The target is the pentacotripeptide-repeat region of a PRORP domain-containing protein from Mesangiospermae.

Target sequence: MPQNGINPNTSTYNTMIAMFCHHRKEQQALQYLKNLENSPYCKPDVQSFYPLLKLYLRDGKTDKCLILLDDMVKKHHLCLDLAAFTLLIHGLCRANNCKWAYQLFREMIRQNIMPKYLTCSLLLKEVKEKNMYDAAAMIEDFMKKMKSS

Starting nanobody, numbered sequentially along the chain: QVQLQESGGGLVQPGGSLRLSCAASGFTIRDAVMGWFRQAPGKEREFVAASTFIGLRINYADSVKGRFTISTDNAKNTVYLQMNSLNSGDTAVYYCAAADLVYDETYRPEEYDYWGQGTQVTVSS

In silico complex, binder last:
Amino acid sequence: MPQNGINPNTSTYNTMIAMFCHHRKEQQALQYLKNLENSPYCKPDVQSFYPLLKLYLRDGKTDKCLILLDDMVKKHHLCLDLAAFTLLIHGLCRANNCKWAYQLFREMIRQNIMPKYLTCSLLLKEVKEKNMYDAAAMIEDFMKKMKSS
Amino acid sequence: QVQLQESGGGLVQPGGSLRLSCAASGFTIRDAVMGWFRQAPGKEREFVAASTFIGLRINYADSVKGRFTISTDNAKNTVYLQMNSLNSGDTAVYYCAAADLVYDETYRPEEYDYWGQGTQVTVSS
């Protein structure tokens, strides 16, 4: 890509990152992300990180997932979208980290991004199993409002 | 065991700047809600700033917006409060606070499980 007289854009990098993640080639995907981060012509967006987040959650690498997410938010000032919130909430619930999933759920609502019903149902089950009664009550109240509209 | 240690307080002239630090041990600040509070003599403890889980939301009290900046260094497990354009109303003991989970609002002191000992900031004319 570099020496053809056309500078790669974010979409080009995102395609390569996604391709390497699909083939479980973490290091190559990270190298393309690093090149995108250092590019003078374009910047990462949510789609630059989403395939790596998905890979880390599938592989149970929760710490790497959170490190990457922290970079997205603090370093790149990116806002999560519905797909990213959903992926993270479901993945963290499966990894037995429902406190973190609940924090994401709260931020999702505060940003006026409507959770899917399945996401609410999954999270409610997980917080009840952990005796997080205040969280369960909040989720139940939210779900009641969803059915009323 | 969780510990929070503030530093960087001191005496400063009006219009000056200070940077407070809060070194944390016993947990990872990335995963927590981190807050700064302050208490002036004879007054109730008041909210200054907070950073939620992984920095998803950063909140400031209206009285400090535009002058104060909360930030983190995950490698040092340290939270900072950069305080610019200081005035006499900023004179207080500043406390670092942490919580695993905030159910309601980051500005409520009762949401925080752990507290530092505080560091004095004095703005003198």

All structures and effects on binding described here are a model's estimates, and none has been measured.

## Asp31→Phe

In the starting design, Asp31 of the binder's CDR1 rests against the target's Trp100. With phenylalanine in its place, predicted binding is essentially unchanged, and the substitution is not kept. The ring reaches target Leu66 as well as Trp100, but neighbouring Arg30 gives up its own contact with Leu66 and switches its salt bridge from target Asp63 to Asp70. The larger side chain seems to redistribute contacts for little net gain.

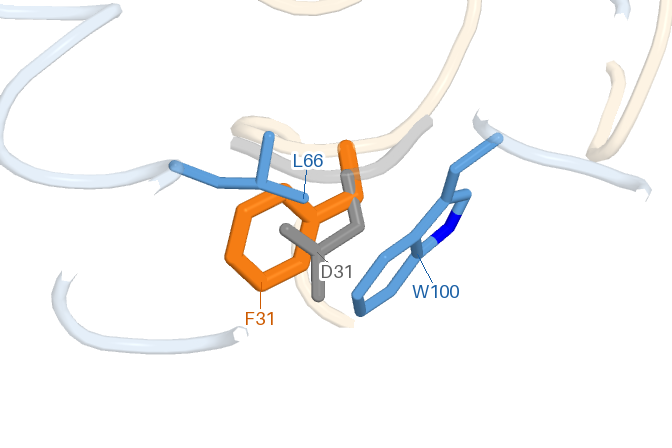
Asp31→Phe beside target Leu66 and Trp100, with the old side chain in gray, the new one in orange and target residues in blue. Dashes in these pictures mark polar contacts in a single prediction; a bond that most other predictions lack is treated as absent in the text.

## Glu105→Tyr

Glu105, in CDR3, only grazes the target's Arg110. The tyrosine variant is predicted to bind far worse than the starting design, and the model cannot place it reliably on the target. Even with little direct contact, a negative charge may be useful near this arginine, or the loop may not accommodate a bulky ring.

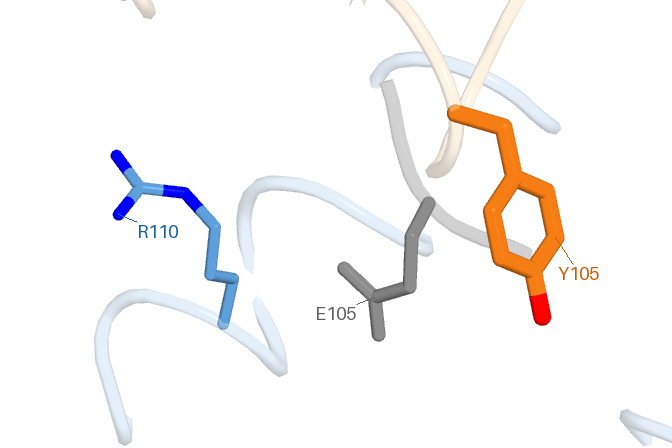
Glu105→Tyr with target Arg110.

## Arg30→Ser/Asp104→Tyr

The binder's Arg30 forms a salt bridge with target Asp63 and lies along Leu66 and Asp70, while its Asp104 makes backbone hydrogen bonds with target Arg106 and Arg110. Replacing both sharply reduces predicted binding and leaves no dependable binding mode. Serine shortens the reach of CDR1, and tyrosine removes an acid from a basic patch. Either could be responsible.

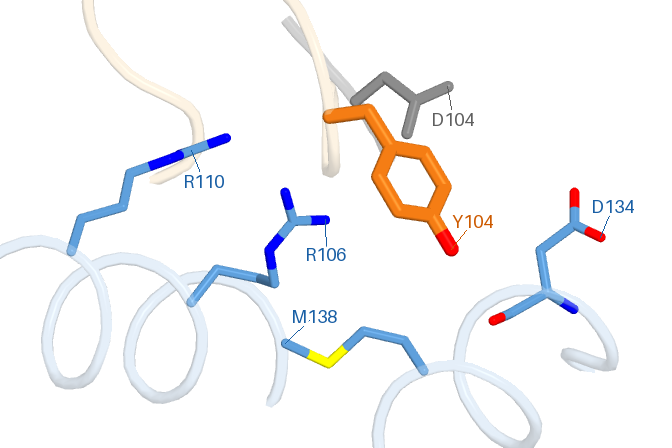
Asp104→Tyr, laid onto the earlier design's pose, with target Arg106, Arg110, Asp134 and Met138.

## Leu101→Ser

Leu101 of CDR3 sits against the target's Tyr102 and Gln103. Predicted affinity decreases when it becomes serine. The small polar residue makes no lasting contact, and the binder's Tyr103 loses its hold on target Arg106, Asp134 and Ala135. New salt bridges from binder Asp104 to target Arg106 and Arg110 do not make up the difference. Leucine probably both buries surface and positions the following stretch of the loop.

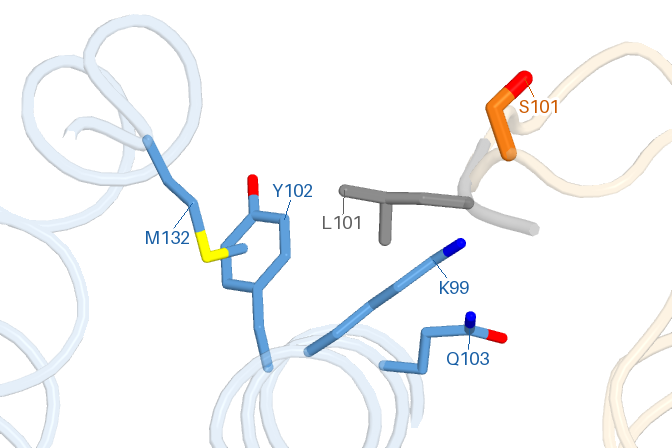
Leu101→Ser with target Lys99, Tyr102, Gln103 and Met132.

## Phe53→Tyr

Phe53, in CDR2, nestles among the target's Leu66, Trp100, Gln103 and Leu104. Tyrosine adds only a hydroxyl group, yet the variant scores far below the starting design and has no convincing placement. This largely nonpolar site may lack room for the hydroxyl, or a partner to replace the hydrogen bonds it would make with water.

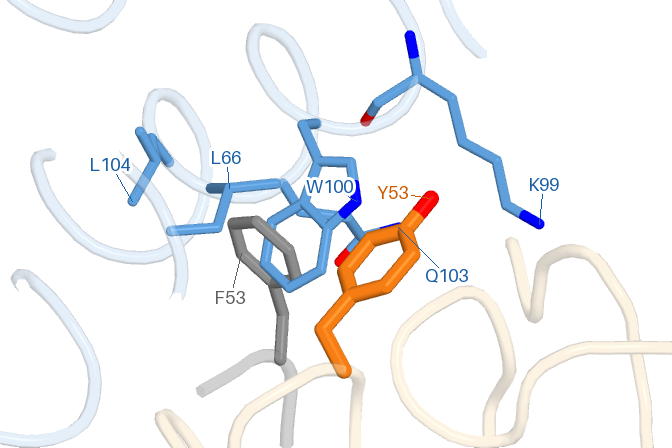
Phe53→Tyr with target Leu66, Lys99, Trp100, Gln103 and Leu104.

## Tyr103→His

The binder's Tyr103 lies against target Asp134 and Ala135 and makes a backbone hydrogen bond with target Arg106. With histidine here, the design is predicted to bind worse. All these contacts survive, so they do not explain the loss. One possibility is that the smaller, more polar ring covers the same surface less effectively.

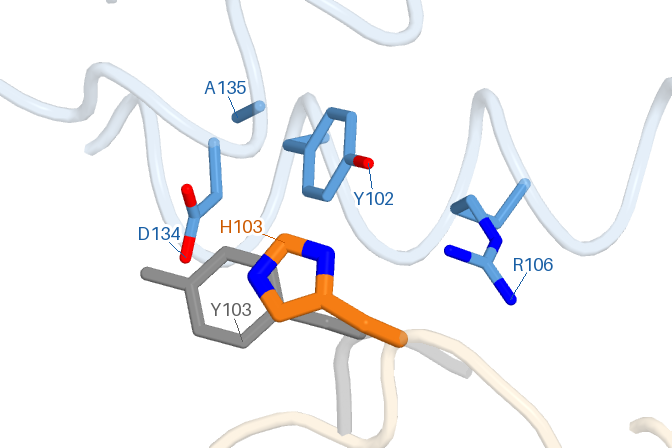
Tyr103→His with target Tyr102, Arg106, Asp134 and Ala135.

## Val102→Asn/Glu105→Val

Both CDR3 residues touch the target only lightly, Val102 at Gln103 and Arg106, and Glu105 at Arg110. Predicted binding is reduced for the pair, so the starting design remains the best design so far. Asn102 meets target Met132, while Val105 finds no consistent partner. The binder gains contacts around target Leu66 and Trp100, but Phe53 slips away from target Gln103 and Leu104. This poorer seating of the ring may account for the loss, though it cannot be traced to either substitution alone.

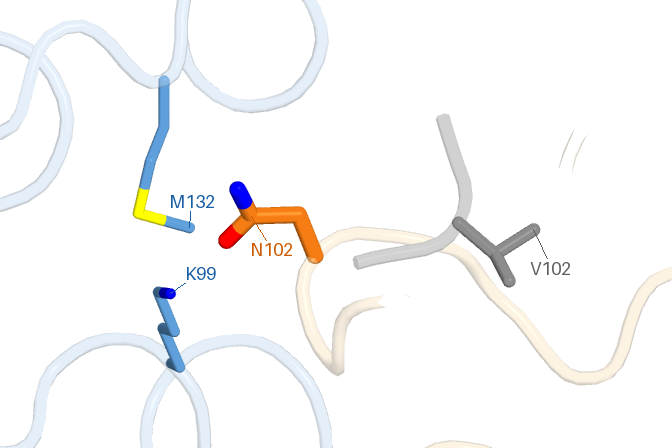
Val102→Asn with target Lys99 and Met132, the old binder laid onto the new pose.

## Ile54→Asp

Ile54 of CDR2 leans on the target's Leu69. Aspartate causes a large drop in predicted affinity, and the complex can no longer be modelled with confidence. A carboxylate is a poor partner for leucine and is costly to strip of water. Repulsion from the target's nearby Asp70 may add to the penalty.

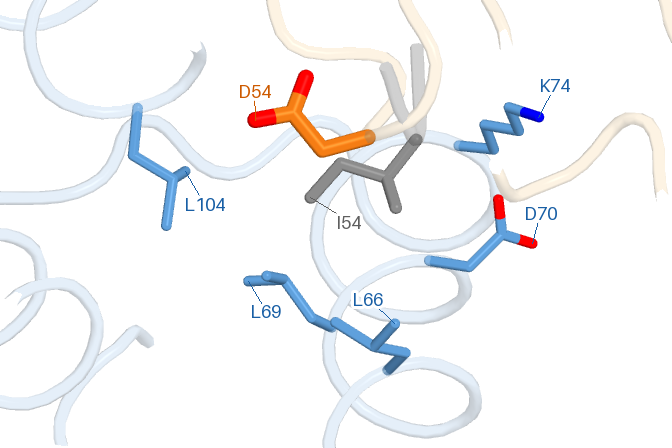
Ile54→Asp, laid onto the earlier design's pose, with target Leu66, Leu69, Asp70, Lys74 and Leu104.

## Arg30→Ile/Thr52→Asp

The binder's Arg30 pairs with target Asp63 and runs past Leu66 and Asp70, while Thr52 in CDR2 just brushes target Glu107. This variant is predicted to bind better and becomes the best design so far, carrying both substitutions forward.

Ile30 gives up the salt bridge but fits against Leu66, Ile67 and Asp70 on a target helix. Asp52 forms a salt bridge with target Arg106, despite lying near the like charge of Glu107. Binder Ile54, Leu101 and Val102 also gain contacts, with target Leu66, Met132 and Arg106 respectively. The nonpolar fit and the new charge pair are both plausible contributors, and neither is tested separately.

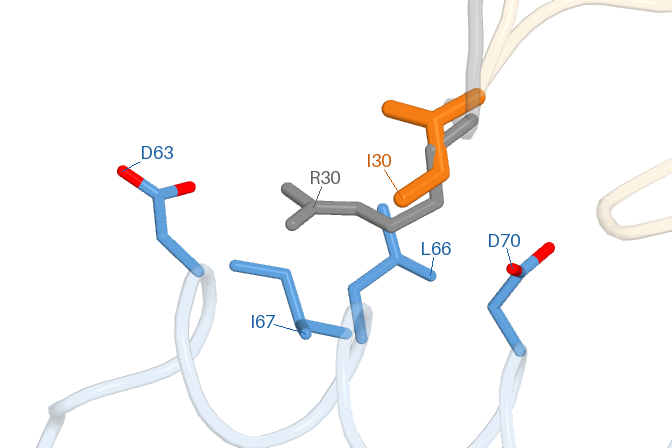
Arg30→Ile with target Asp63, Leu66, Ile67 and Asp70.

## Gly55→Ser

Gly55, in CDR2, makes glancing contact with the target's Val73 and Lys74. The serine variant scores far below the best design so far, with no trustworthy position on the target. Glycine can adopt backbone angles that strain other residues, and it may be needed to shape the loop between Ile54 and Leu56. There may also be no space for a side chain.

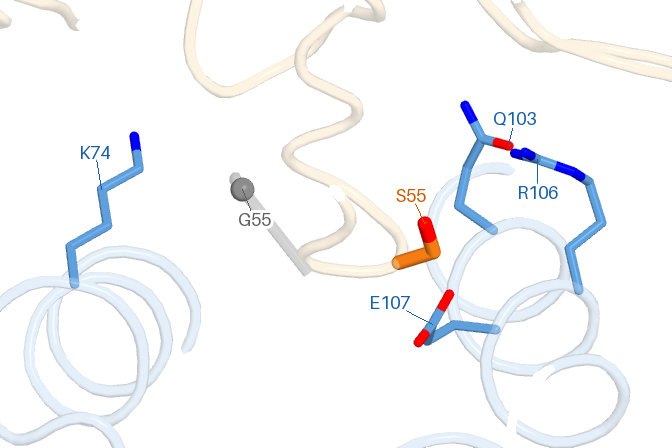
Gly55→Ser, laid onto the earlier design's pose, with target Lys74, Gln103, Arg106 and Glu107.

## Tyr107→Asp

Tyr107 of CDR3 has no persistent contact with the target. Changing it to aspartate greatly reduces predicted binding and leaves the binder's placement uncertain. Interface contacts offer no explanation. Aromatic residues in a long CDR3 often brace the loop against the nanobody's own framework, and this tyrosine may have such a role.

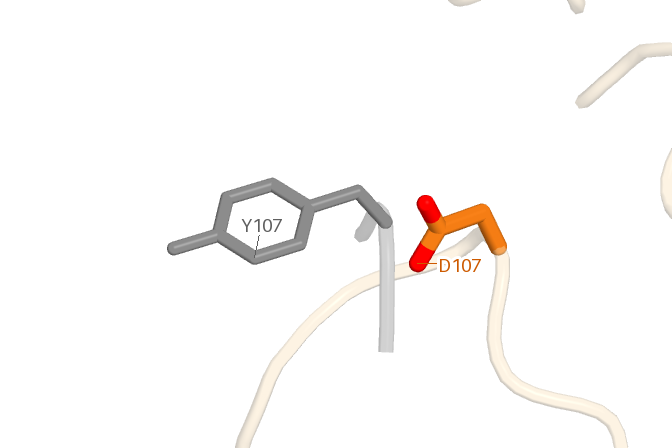
Tyr107→Asp, with no target residue close enough to be drawn.

## Glu111→Lys

Glu111, further along CDR3, also stays clear of the target. Reversing its charge leaves predicted affinity about the same, and the substitution is not adopted. Lysine likewise finds no steady partner, although the binder shifts. Its Ile30 moves from target Asp70 toward Asp63 and Trp100, its Asp31 leaves Trp100 and approaches the like charge of Asp63, and its Asp52 loses the salt bridge to Arg106. Position 111 appears to tolerate either charge.

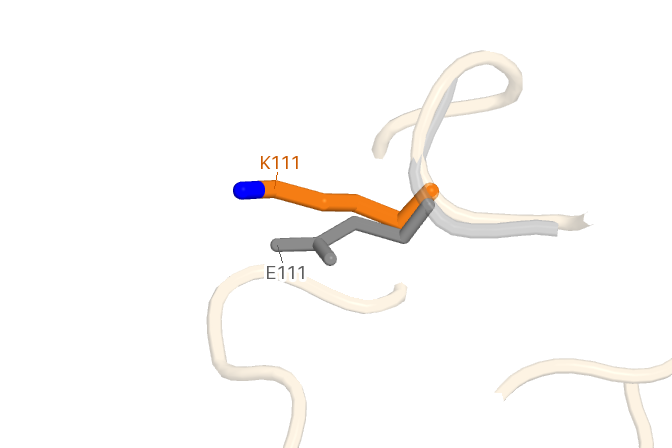
Glu111→Lys, the old binder laid onto the new pose, with no target residue close enough to be drawn.

## Phe53→Gly

Glycine removes the binder's ring from the site formed by target Leu66, Trp100, Gln103 and Leu104. The variant is predicted to bind much worse, and no credible complex emerges. Deleting the side chain presumably leaves this nonpolar surface unfilled and makes CDR2 more flexible.

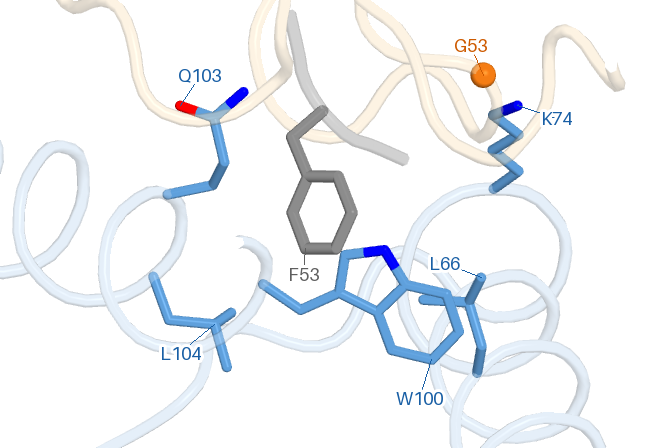
Phe53→Gly, laid onto the earlier design's pose, with target Leu66, Lys74, Trp100, Gln103 and Leu104.

## Val102→Glu

In the best design so far, the binder's Val102 rests on target Arg106 and makes a backbone hydrogen bond with it. Predicted affinity decreases steeply with glutamate. The acid ends up against target Met132 instead of pairing with the arginine, and the binder shifts, breaking the salt bridge between its Asp52 and Arg106. A similar shift is tolerated with Glu111→Lys, so the likelier cost is local: a charge now faces methionine, and valine's fit is lost. Asparagine at this position also turns toward Met132.

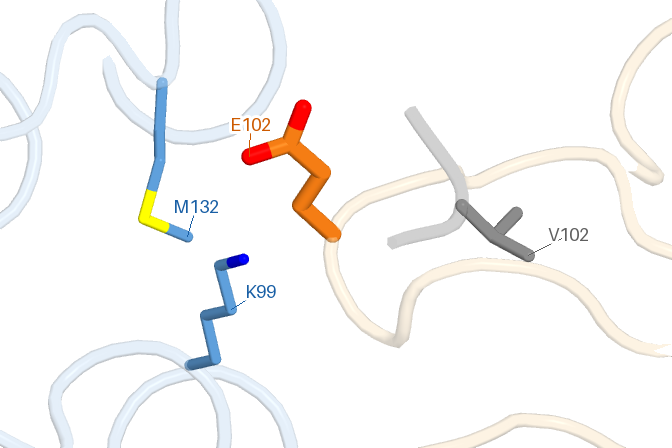
Val102→Glu with target Lys99 and Met132, the old binder laid onto the new pose.

## Phe53→Leu

Leucine offers a smaller nonpolar side chain to the target's Leu66, Trp100, Gln103 and Leu104, which surround the binder's Phe53. Predicted binding is severely reduced, and the model settles on no reliable arrangement. Hydrophobicity alone seems insufficient. Together with the tyrosine and glycine variants, this suggests a site closely matched to a flat, unsubstituted phenyl ring.

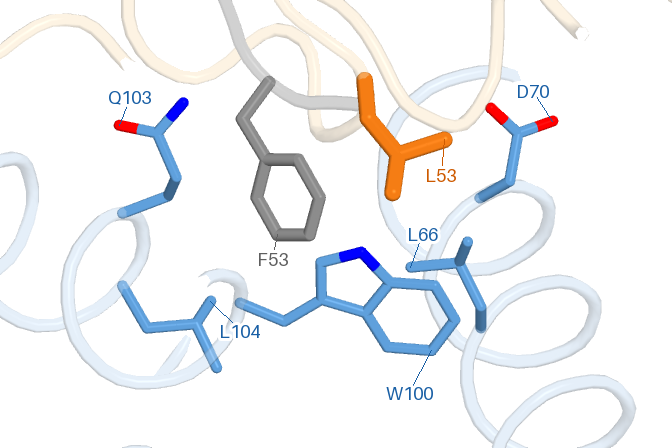
Phe53→Leu, laid onto the earlier design's pose, with target Leu66, Asp70, Trp100, Gln103 and Leu104.

## Asp31→Ser/Tyr103→Glu

The binder's Asp31 touches target Trp100, while its Tyr103 covers target Asp134 and Ala135 and makes a backbone hydrogen bond with target Tyr102. The double variant scores well below the best design so far, a large loss. Ser31 stays on Trp100, but Glu103 leaves Asp134 and Ala135 and holds only a backbone hydrogen bond with target Arg106. The binder's Asp52 also loses its salt bridge. Exchanging a ring for an acid near Asp134 is a plausible cause, although this variant alone cannot separate the two substitutions.

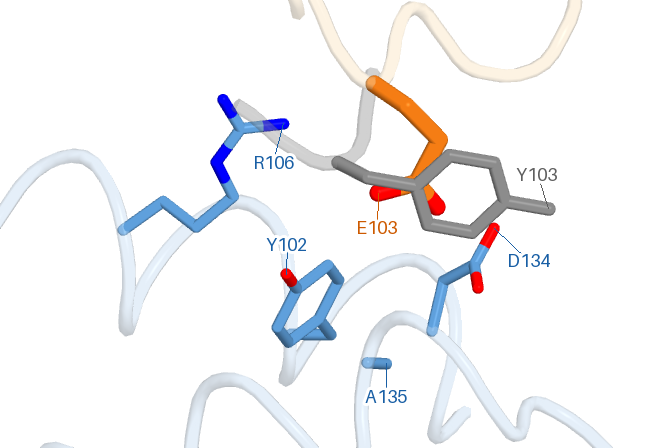
Tyr103→Glu with target Tyr102, Arg106, Asp134 and Ala135.

## Asp31→Ser

Here the binder's Asp31, next to target Trp100, becomes serine while Tyr103 stays in place. Predicted binding is improved, and this variant is now the best design so far. Ser31 keeps the contact with Trp100. Elsewhere, binder Arg57 gains a hydrogen bond to the backbone of target Arg110, and binder Leu101 loses touch with Met132.

A small, neutral residue may sit more easily beside the tryptophan than an acid does, without displacing its neighbour as phenylalanine appears to. The result also points to Tyr103→Glu as the damaging part of the preceding pair.

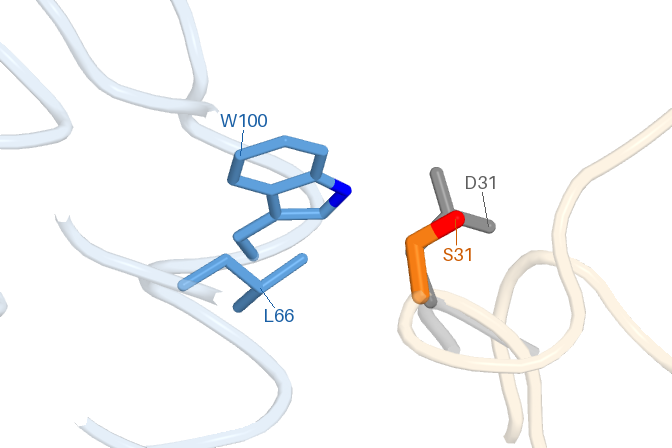
Asp31→Ser with target Leu66 and Trp100.

## Thr106→Ile

Thr106 of the binder's CDR3 has only marginal contact with the target's Arg106. The isoleucine variant is predicted to bind far worse and is set aside. Ile106 makes no stable contact, binder Asp52 loses its salt bridge, and binder Arg57 loses its packing against target Glu107 and its hydrogen bond to Arg110, whose like charge is now close by. Threonine's small size or hydroxyl may help keep this network of charged residues in order.

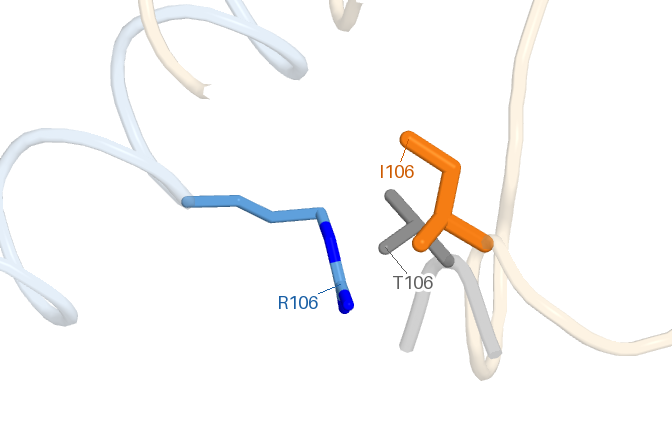
Thr106→Ile with target Arg106.

## What the target wants

The best design overall carries Arg30→Ile/Asp31→Ser/Thr52→Asp. It is predicted to bind far better than the starting nanobody, with a confidently modelled interface.

Final sequence: QVQLQESGGGLVQPGGSLRLSCAASGFTIISAVMGWFRQAPGKEREFVAASDFIGLRINYADSVKGRFTISTDNAKNTVYLQMNSLNSGDTAVYYCAAADLVYDETYRPEEYDYWGQGTQVTVSS

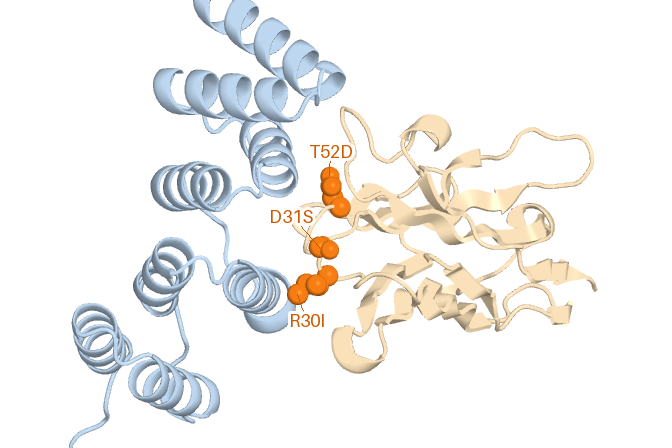
The final complex, with the target in pale blue, the binder in pale orange and the side chains that differ from the start as orange spheres.

The predictions favor a closely fitted nonpolar core on the target's helices. Binder Phe53 fills the site between Leu66, Trp100, Gln103 and Leu104, and no tested replacement is tolerated. Ile54 covers target Leu66 and Leu69, Ile30 extends the patch to Ile67, and a small, neutral Ser31 suits the edge by Trp100. Binder Leu56 reaches target Leu80, and framework residues Thr72 and Asn74 hydrogen-bond to target Lys74 and Asp70, though these positions are untested.

Beside this core, the predictions favor complementary charges. Binder Asp52 pairs with target Arg106, Asp104 and Glu105 pair with Arg110, and Arg57 pairs with Glu107. The benefit of Asp52, like that of Ile30, is seen only with the two together. CDR3 also does best with nonpolar Leu101 against target Tyr102 and Gln103, compact Val102 against Arg106, and the Tyr103 ring over Asp134 and Ala135.

The predictions argue against acids at binder positions 54, 102 and 103, against shrinking Leu101, and against trading Glu105 for a bulky ring. They also favor keeping Gly55, Thr106 and Tyr107, which touch the target little or not at all but probably hold the binding loops in shape.